Scientist: The target is a uracil-DNA glycosylase-like domain-containing protein, with this sequence: MSLQAEIAACRICADKLAHDPRPVATFSSTARLLIIGQAPGSAVHASGIPWDDPSGDRLREWAGIDKATMYDPARVALVPMGFCYPGKGKSGDLPPRPECAPAWHERVLAELPCDRLTLLVGSYAQAYYLPDTRKQTLAERVREFETFLPVFFPLPHPSWRSTLFMRKNPWFEKDVLPVLKRRIAEAIR

The starting minibinder is: MLKEFEKFFKKVLKDNPKKLKKVMKLLKKVGSDPKEVKDRAKFTKEESPVDEEDIEIALEILDNDDYSPEEIILDILGMYYELYIFKKKKNK

A model of the two together, with the target as the first chain:
């Protein structure tokens, strides 16, 4: 049974979710760009199409890629911290299920090329993969992105908060995004 | 905290009664549970320091149909808490 089939059949969080689990992750043995986001939202849960929402539109704009590229598993792996929509609290989506990444990420990453670029989109991905940076804010990690290269590239999550982030941090568009686009273009060639 | 939030929104949206109605409806829906507001304030501060302009920007974005207005309102409450409740206590 392939790892993809095992993930698709995952029921680890079945008793914690208000709905049937629907894992959303795509990858292949040739994908040299890995995007680690937070978790599917309700729209992605309904469609099964990762990043097919306004956040995805913004991420593609930052990255300089189109949908055809993002959804080509031979070039781009989409592997969130939580593969399933975690459900909705009073005021928004719940955090990614904490069980998910420890259960799956090591095995998924083992199938990917070692010489890959990994985008850490948002604080959950960064907390998991950059634990030594727990005293830094997200803005501090993103400003110092070069210290994490060539392996990791930290980014703010492209939610409504990213509009706020970009207005507060004009260096992001000026200094960070050009390097991001170049590194991504190199990774997916 | 609810009465203080209501007073704040009535002040800052005095000249925009349509948005004020929307915000007051959202505030009742979201509520003002102190733990939830404090947790959101901590999350927001861990991303970047909060300043007064942040609330104005968030209120502008609230009209964008692409985002959850309930999430934005809770984030605004967290920003208010950090700026005007927590910092006030800390400075004393």
């Amino acid at each position: 049974m392939s790892l993809q089939a095992e993930i698709a059949a995952c029921r680890i969080c079945a008793d914690k979710l208000a709905h049937d689990p629907r894992p959303v992750a795509t990858f292949s043995s040739t994908a040299r760009l890995l995007i680690i986001g937070q978790a599917p939202g309700s729209a992605v849960h309904a469609s099964g199409i990762p990043w097919d929402d306004p956040s995805g539109d913004r991420l593609r704009e930052w990255a300089g890629i189109d949908k055809a590229t993002m959804y080509d598993p031979a070039r781009v792996a989409l592997v969130p911290m939580g593969f399933c929509y975690p459900g909705k609290g009073k005021s928004g989506d719940l955090p990614p299920r904490p069980e998910c990444a420890p259960a799956w990420h090591e095995r998924v990453l083992a199938e990917l090329p070692c010489d890959r670029l990994t985008l850490l989109v948002g604080s959950y991905a960064q907390a998991y993969y950059l634990p030594d940076t727990r005293k830094q804010t997200l803005a501090e990690r993103v400003r110092e992105f070069e210290t994490f290269l060539p392996v990791f590239f930290p980014l703010p999550h492209p939610s409504w908060r990213s509009t706020l982030f970009m207005r507060k941090n004009p260096w992001f568009e000026k200094d960070v995004l050009p390097v991001l686009k170049r590194r991504i273009a190199e990774a997916i060639r | 905290m609810l009465k203080e939030f209501e007073k704040f929104f009535k002040k800052v949206l005095k000249d925009n009664p349509k948005k004020l109605k929307k915000v007051m409806k959202l505030l009742k829906k979201v509520g003002s549970d102190p733990k939830e507001v404090k947790d959101r304030a901590k999350f927001t501060k861990e991303e970047s320091p909060v300043d007064e302009e942040d609330i104005e920007i968030a209120l502008e974005i609230l009209d964008n149909d692409d985002y959850s207005p309930e999430e934005i309102i809770l984030d605004i409450l967290g920003m208010y808490y950090e700026l005007y409740i927590f910092k006030k206590k800390k400075n004393k």

All structures and binding outcomes here are computed, not measured.

What's the verdict on binder substitutions R40N+E47K?

Colleague: Unfavourable, with much weaker predicted binding, so the starting design remains the incumbent. In binder helix 3, R40 lies near the like-charged target R161, while E47 forms a salt bridge with it. Reversing E47's charge plausibly creates repulsion, but the variant has no reliable pose and neither substitution is tested alone.

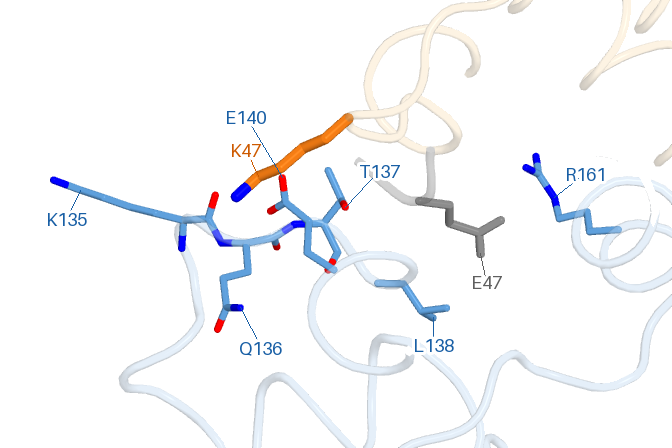
E47K laid onto the earlier pose near target L138 and R161, with the old side chain gray, the new one orange and target residues blue. Here and below, any dashes link polar atoms that lie close in one sampled model; a bond that most other predictions lack is treated as absent in the text.

Scientist: After D75A, does the binder attach better?

Colleague: No, it is predicted to attach far less well. D75, in helix 5, hydrogen-bonds to target W160 and pairs with target R161. Alanine can do neither, which may explain why no convincing complex emerges.

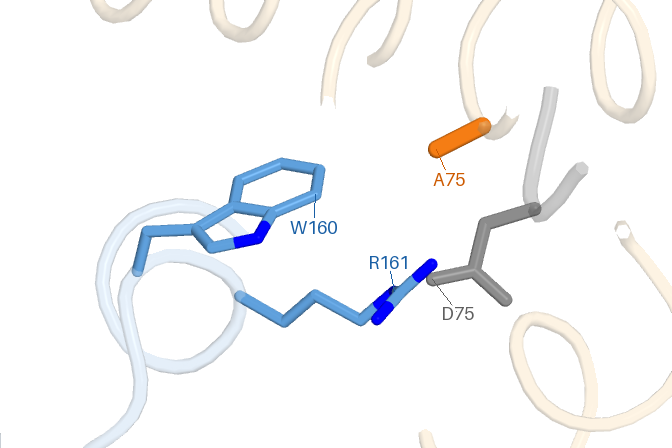
D75A with target W160 and R161.

Scientist: Rate M79E: helps, hurts, or neutral?

Colleague: It hurts the prediction badly. M79, in helix 5, only grazes target W160 and L164. A charge beside these hydrophobic residues could be costly, or the binder's own packing could suffer; the pose is too uncertain to tell.

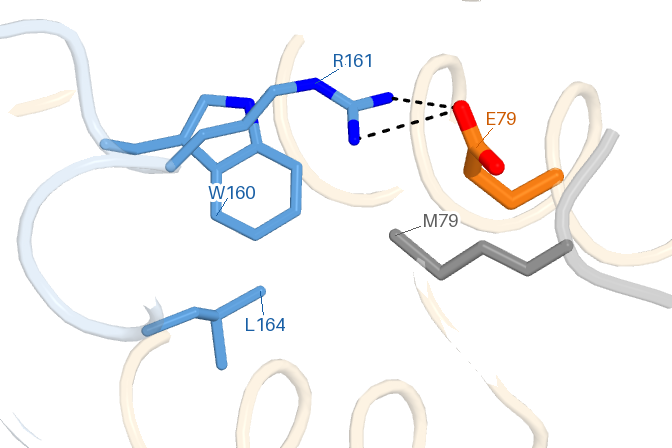
M79E with target W160, R161 and L164.

Scientist: True or false: I57P+E70D changes binding very little.

Colleague: False; predicted binding deteriorates sharply, with no dependable pose. I57, in helix 4, rests against target L164 and R167, and E70, in helix 5, against target S91. Proline tends to break helices, making it the likelier culprit, though the shorter aspartate may contribute.

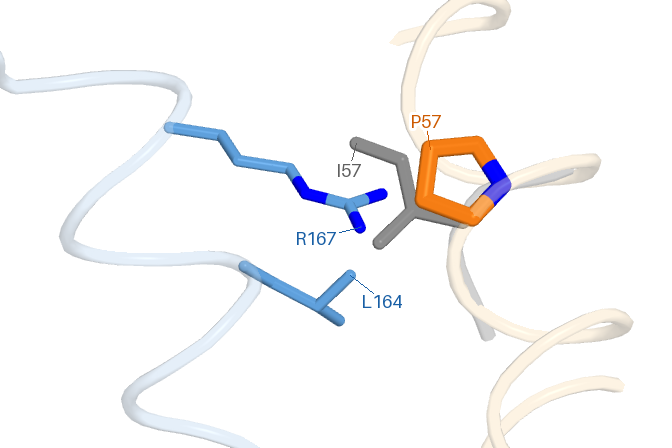
I57P with target L164 and R167.

Scientist: Which binds more tightly, the I72V variant or the incumbent?

Colleague: The incumbent, by prediction. I72, in helix 5, lies against target W160. Valine is one carbon smaller and may fit the ring less snugly, although the variant's placement is uncertain.

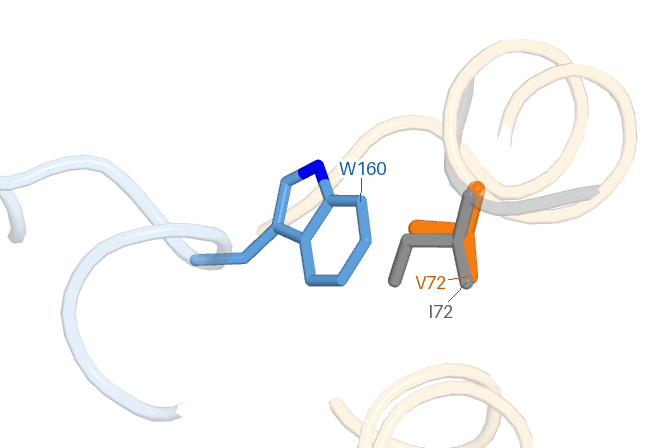
I72V with target W160.

Scientist: Is the E36Y variant worse at binding?

Colleague: Yes, it is predicted to be worse. E36, in helix 3, hydrogen-bonds to S91 in a target loop. Tyrosine leans on target K90 instead, apparently a poor exchange for that polar contact.

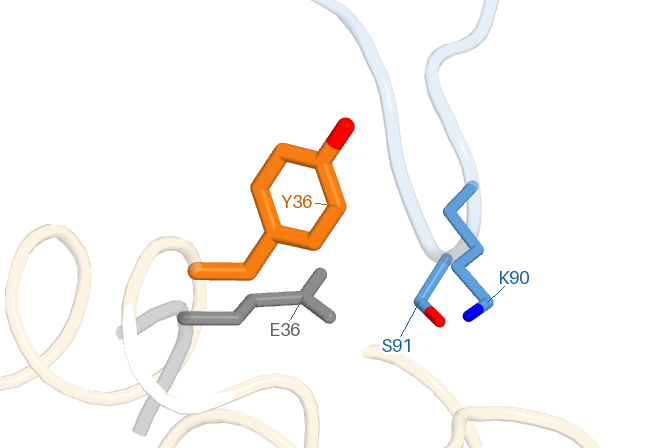
E36Y with target K90 and S91.

Scientist: What's the verdict on D75P?

Colleague: Unfavourable: modelled binding is far weaker, and no trustworthy pose forms. Like alanine, proline removes the carboxylate that engages target W160 and R161, and it may also distort helix 5.

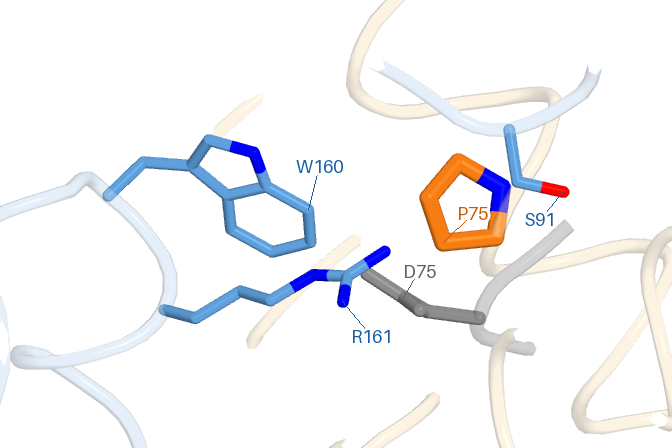
D75P with target S91, W160 and R161.

Scientist: Does the binder attach better after D54P?

Colleague: No, far less well in the prediction, with no settled pose. Binder D54, in helix 4, touches target L164 and forms a salt bridge with target K168. Proline gives up the charge and constrains the backbone, and either could matter.

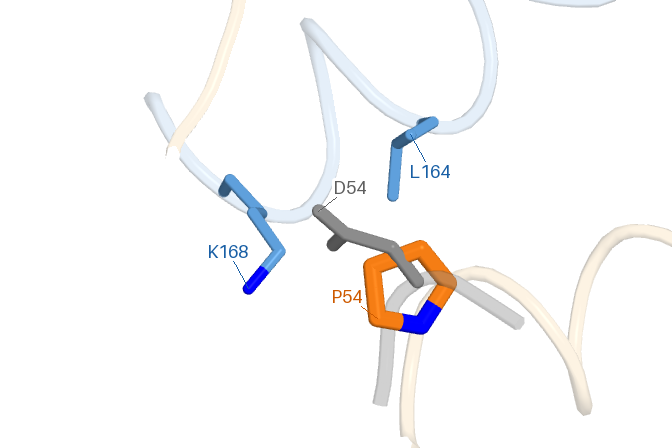
D54P with target L164 and K168.

Scientist: Does P49F help, hurt, or make no difference?

Colleague: It hurts predicted binding. The backbone of P49, in a binder loop, hydrogen-bonds to target K168. Phenylalanine instead contacts target R161, L164 and F165. Despite new polar contacts elsewhere, binder T44 loses its hydrogen bond and E47 its salt bridge to R161, suggesting that the ring disturbs its neighbours.

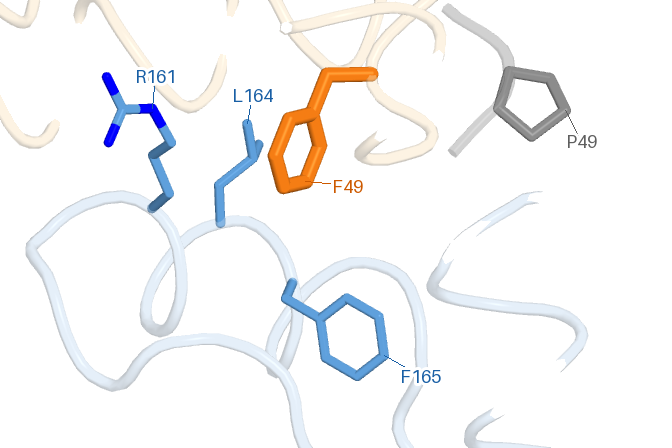
P49F near target R161, L164 and F165, with the old binder laid onto the new pose.

Scientist: True or false: R40K+E71Q changes binding very little.

Colleague: False; computed binding falls steeply. Lysine keeps position 40's positive charge near target R161. E71, in helix 5, bonds backbone to backbone with target S91, which glutamine could also do. These contacts don't explain the drop, and the variant lacks a credible pose.

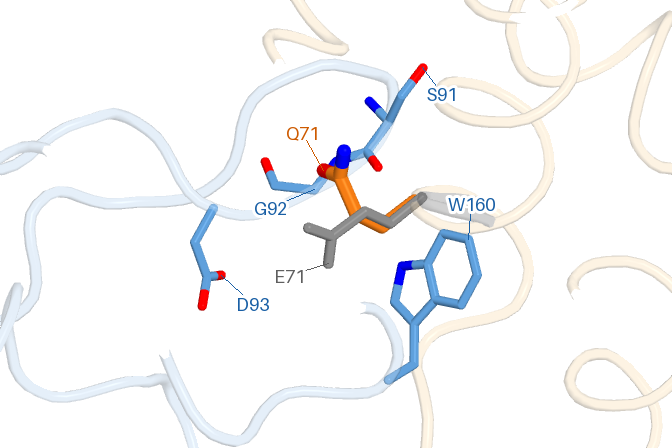
E71Q laid onto the earlier pose near target S91, G92, D93 and W160.

Scientist: Which binds more tightly, the T44I+S48D variant or the incumbent?

Colleague: The variant is predicted to, and it becomes the incumbent. In helix 3, T44's hydrogen bond to target R161 gives way to I44 packing, which suits arginine's hydrocarbon stem. In the following loop, S48 hardly meets the target, whereas D48 hydrogen-bonds to target T137 and the backbone of A139. Binder E47 gains a hydrogen bond to target S123, though E46 and E47 lose backbone bonds. Neither substitution can be credited alone.

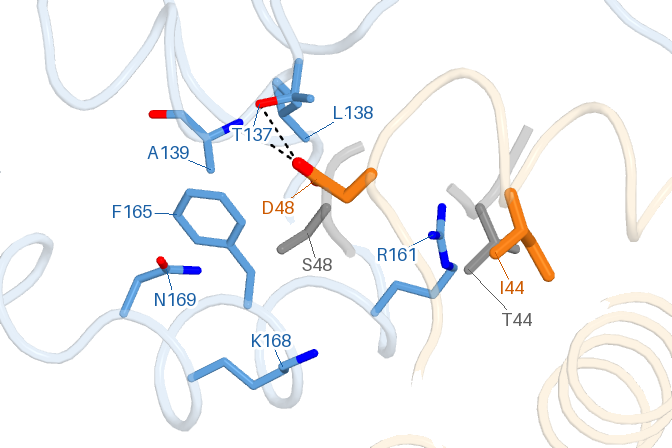
T44I+S48D with target T137, A139, R161 and K168.

Scientist: Is the D51E variant worse at binding?

Colleague: No, it is predicted to be better, and it becomes the incumbent. Both acids form a salt bridge from this binder loop to target K168. Glutamate's extra reach may ease the geometry, and binder D33 now touches target K90, but the contacts offer no clear explanation.

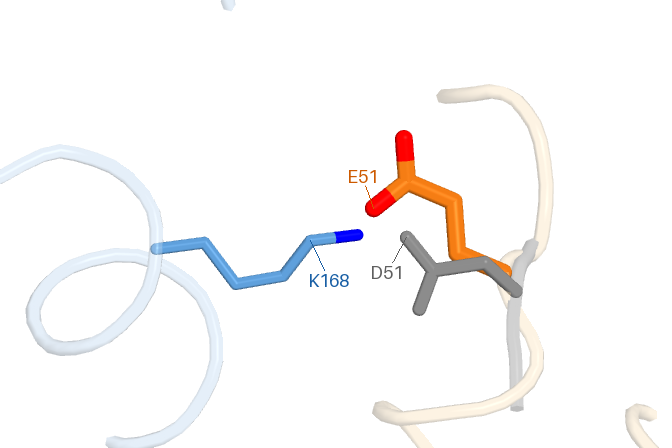
D51E with target K168.

Scientist: What's the verdict on P49F+I57L?

Colleague: Unfavourable, with far weaker predicted binding. P49 now rests on target T137, while phenylalanine contacts target R161, L164, F165 and K168. Leucine keeps position 57's contact with L164. Salt bridges appear elsewhere, but binder I44 leaves R161 and E47 loses its bond to target S123. This resembles the earlier disturbance from P49F, though I57L may add to it.

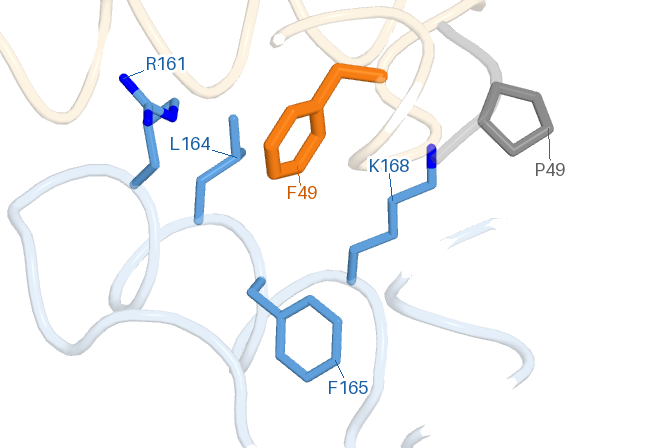
P49F near target R161, L164, F165 and K168, with the old binder laid onto the new pose.

Scientist: After I61Y, does the binder attach better?

Colleague: No, the prediction is about as before, so I61 stays. In helix 4, isoleucine covers target W160, T163 and L164, and tyrosine keeps W160 and T163. Backbone bonds to target L138 and A139 return while contacts with target K90 disappear, perhaps balancing out.

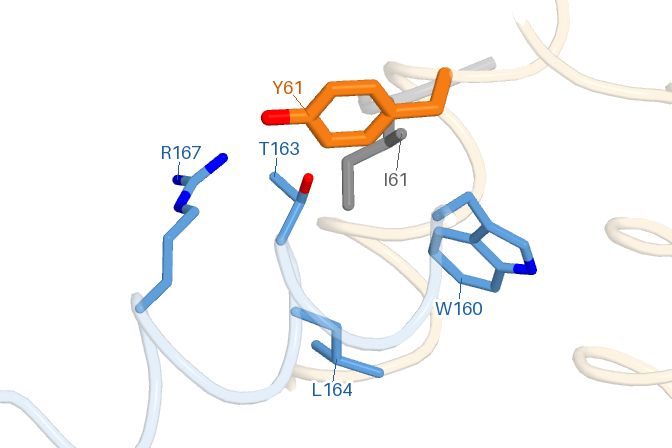
I61Y with target W160, T163 and L164.

Scientist: Rate L74F: helps, hurts, or neutral?

Colleague: It helps predicted binding and joins the incumbent. Both side chains pack from helix 5 against target S91, and the broader ring may cover that loop better. Binder E46 and E47 also regain backbone bonds to target L138 and A139, while E36 and D48 lose hydrogen bonds. Those backbone bonds returned with I61Y too, so they alone probably don't explain the gain.

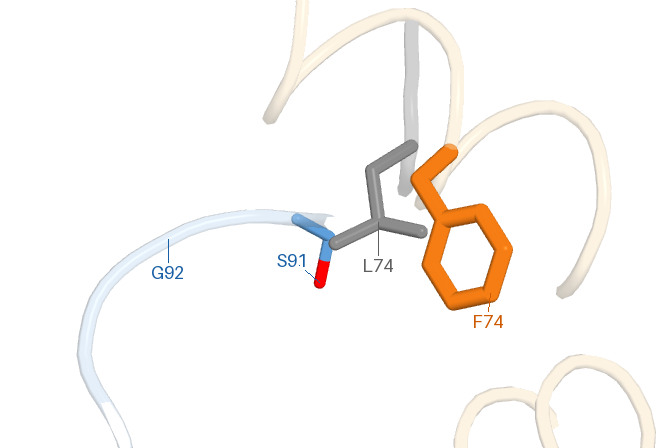
L74F with target S91 and G92.

Scientist: True or false: in this incumbent, D75A changes binding very little.

Colleague: False; predicted binding again deteriorates greatly. Alanine still touches target W160, but loses the hydrogen bond to it and the contact with target R161. Binder A58 also leaves W160. Packing alone seems unable to replace the aspartate.

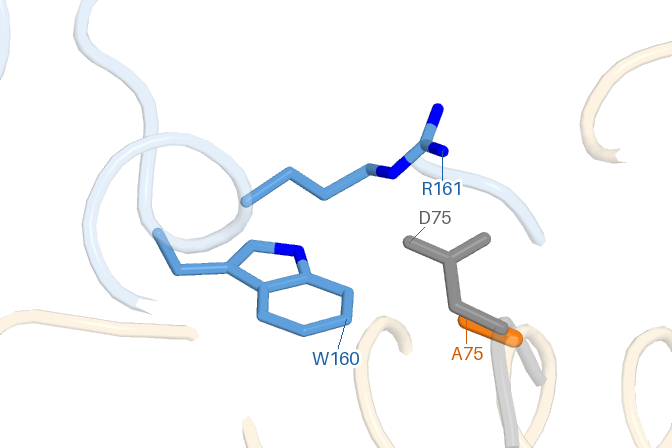
D75A beside target W160 and R161.

Scientist: Which binds more tightly, the E51D variant or the incumbent?

Colleague: Neither; they look equivalent in the prediction, so E51 stays. Glutamate now simply rests against target K168, whereas aspartate forms a salt bridge with it. Binder D48 regains hydrogen bonds as E46 and E47 lose backbone bonds. Glutamate's earlier advantage seems to depend on context.

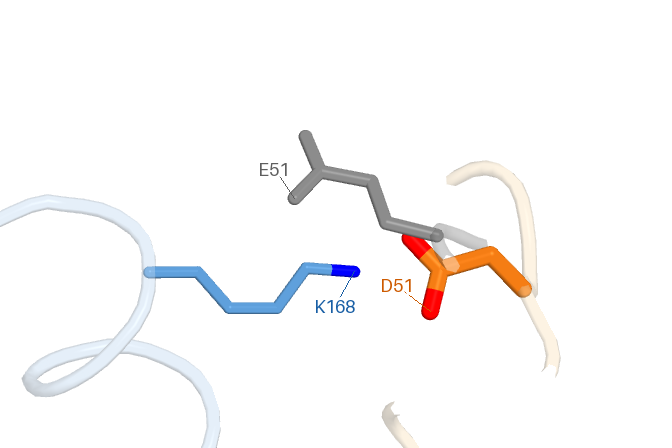
E51D with target K168.

Scientist: Is the E46W variant worse at binding?

Colleague: Yes, it is predicted to be worse. E46, in helix 3, bonds backbone to backbone with target L138. Tryptophan instead lies against target R161, and the pose shifts, with binder F43 leaving target S123 and E36 leaving target K90. The bulky ring seems to favour a poorer seating.

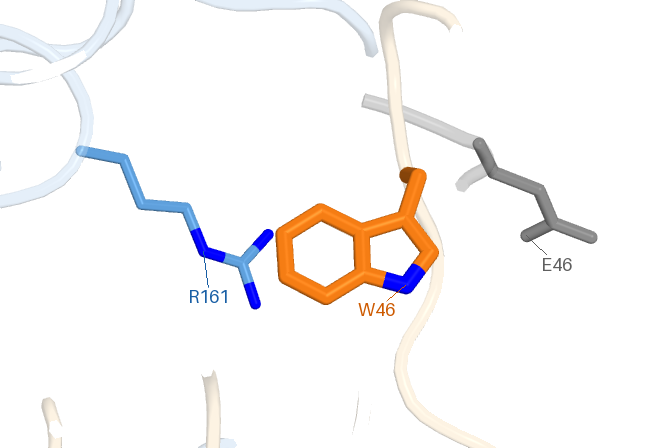
E46W near target R161, with the old binder laid onto the new pose.

Scientist: Which design is best overall?

Colleague: The one carrying T44I+S48D+D51E+L74F, which has a confidently modelled interface and far better predicted binding than the start: MLKEFEKFFKKVLKDNPKKLKKVMKLLKKVGSDPKEVKDRAKFIKEEDPVEEEDIEIALEILDNDDYSPEEIIFDILGMYYELYIFKKKKNK

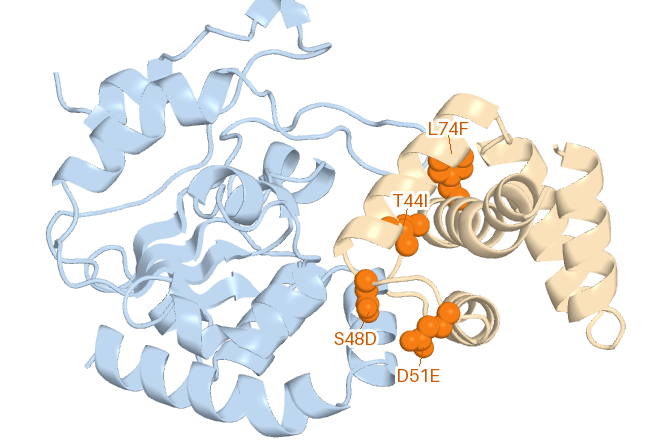
The whole final complex, with the target pale blue, the binder pale orange and side chains that differ from the start as orange spheres.

Scientist: What does this target want from a binder?

Colleague: The predictions favour hydrophobic cover around target W160 and L164, supplied by binder I57, A58, I61, Y67 and I72, with D75 hydrogen-bonding to W160. Position 61 tolerates tyrosine, while 72 prefers isoleucine to valine.

They also favour acids facing the target's positive residues: binder E47 at R161, D48 and D54 at K168, and E60 at R167, with either acid serving at 51. Binder I44, introduced together with D48, packs against R161, and F74 suits the target's S91 loop. The backbone of binder E46 and E47 bonds to target L138 and A139.

They disfavour losing D75, placing glutamate at 79, putting proline into the contacting helices, and adding aromatic rings at 36, 46 or 49. Reversing E47's charge also looks risky, though it appears only in a pair. Extra contacts from a large side chain seem to be of little use when they unsettle the neighbouring ones.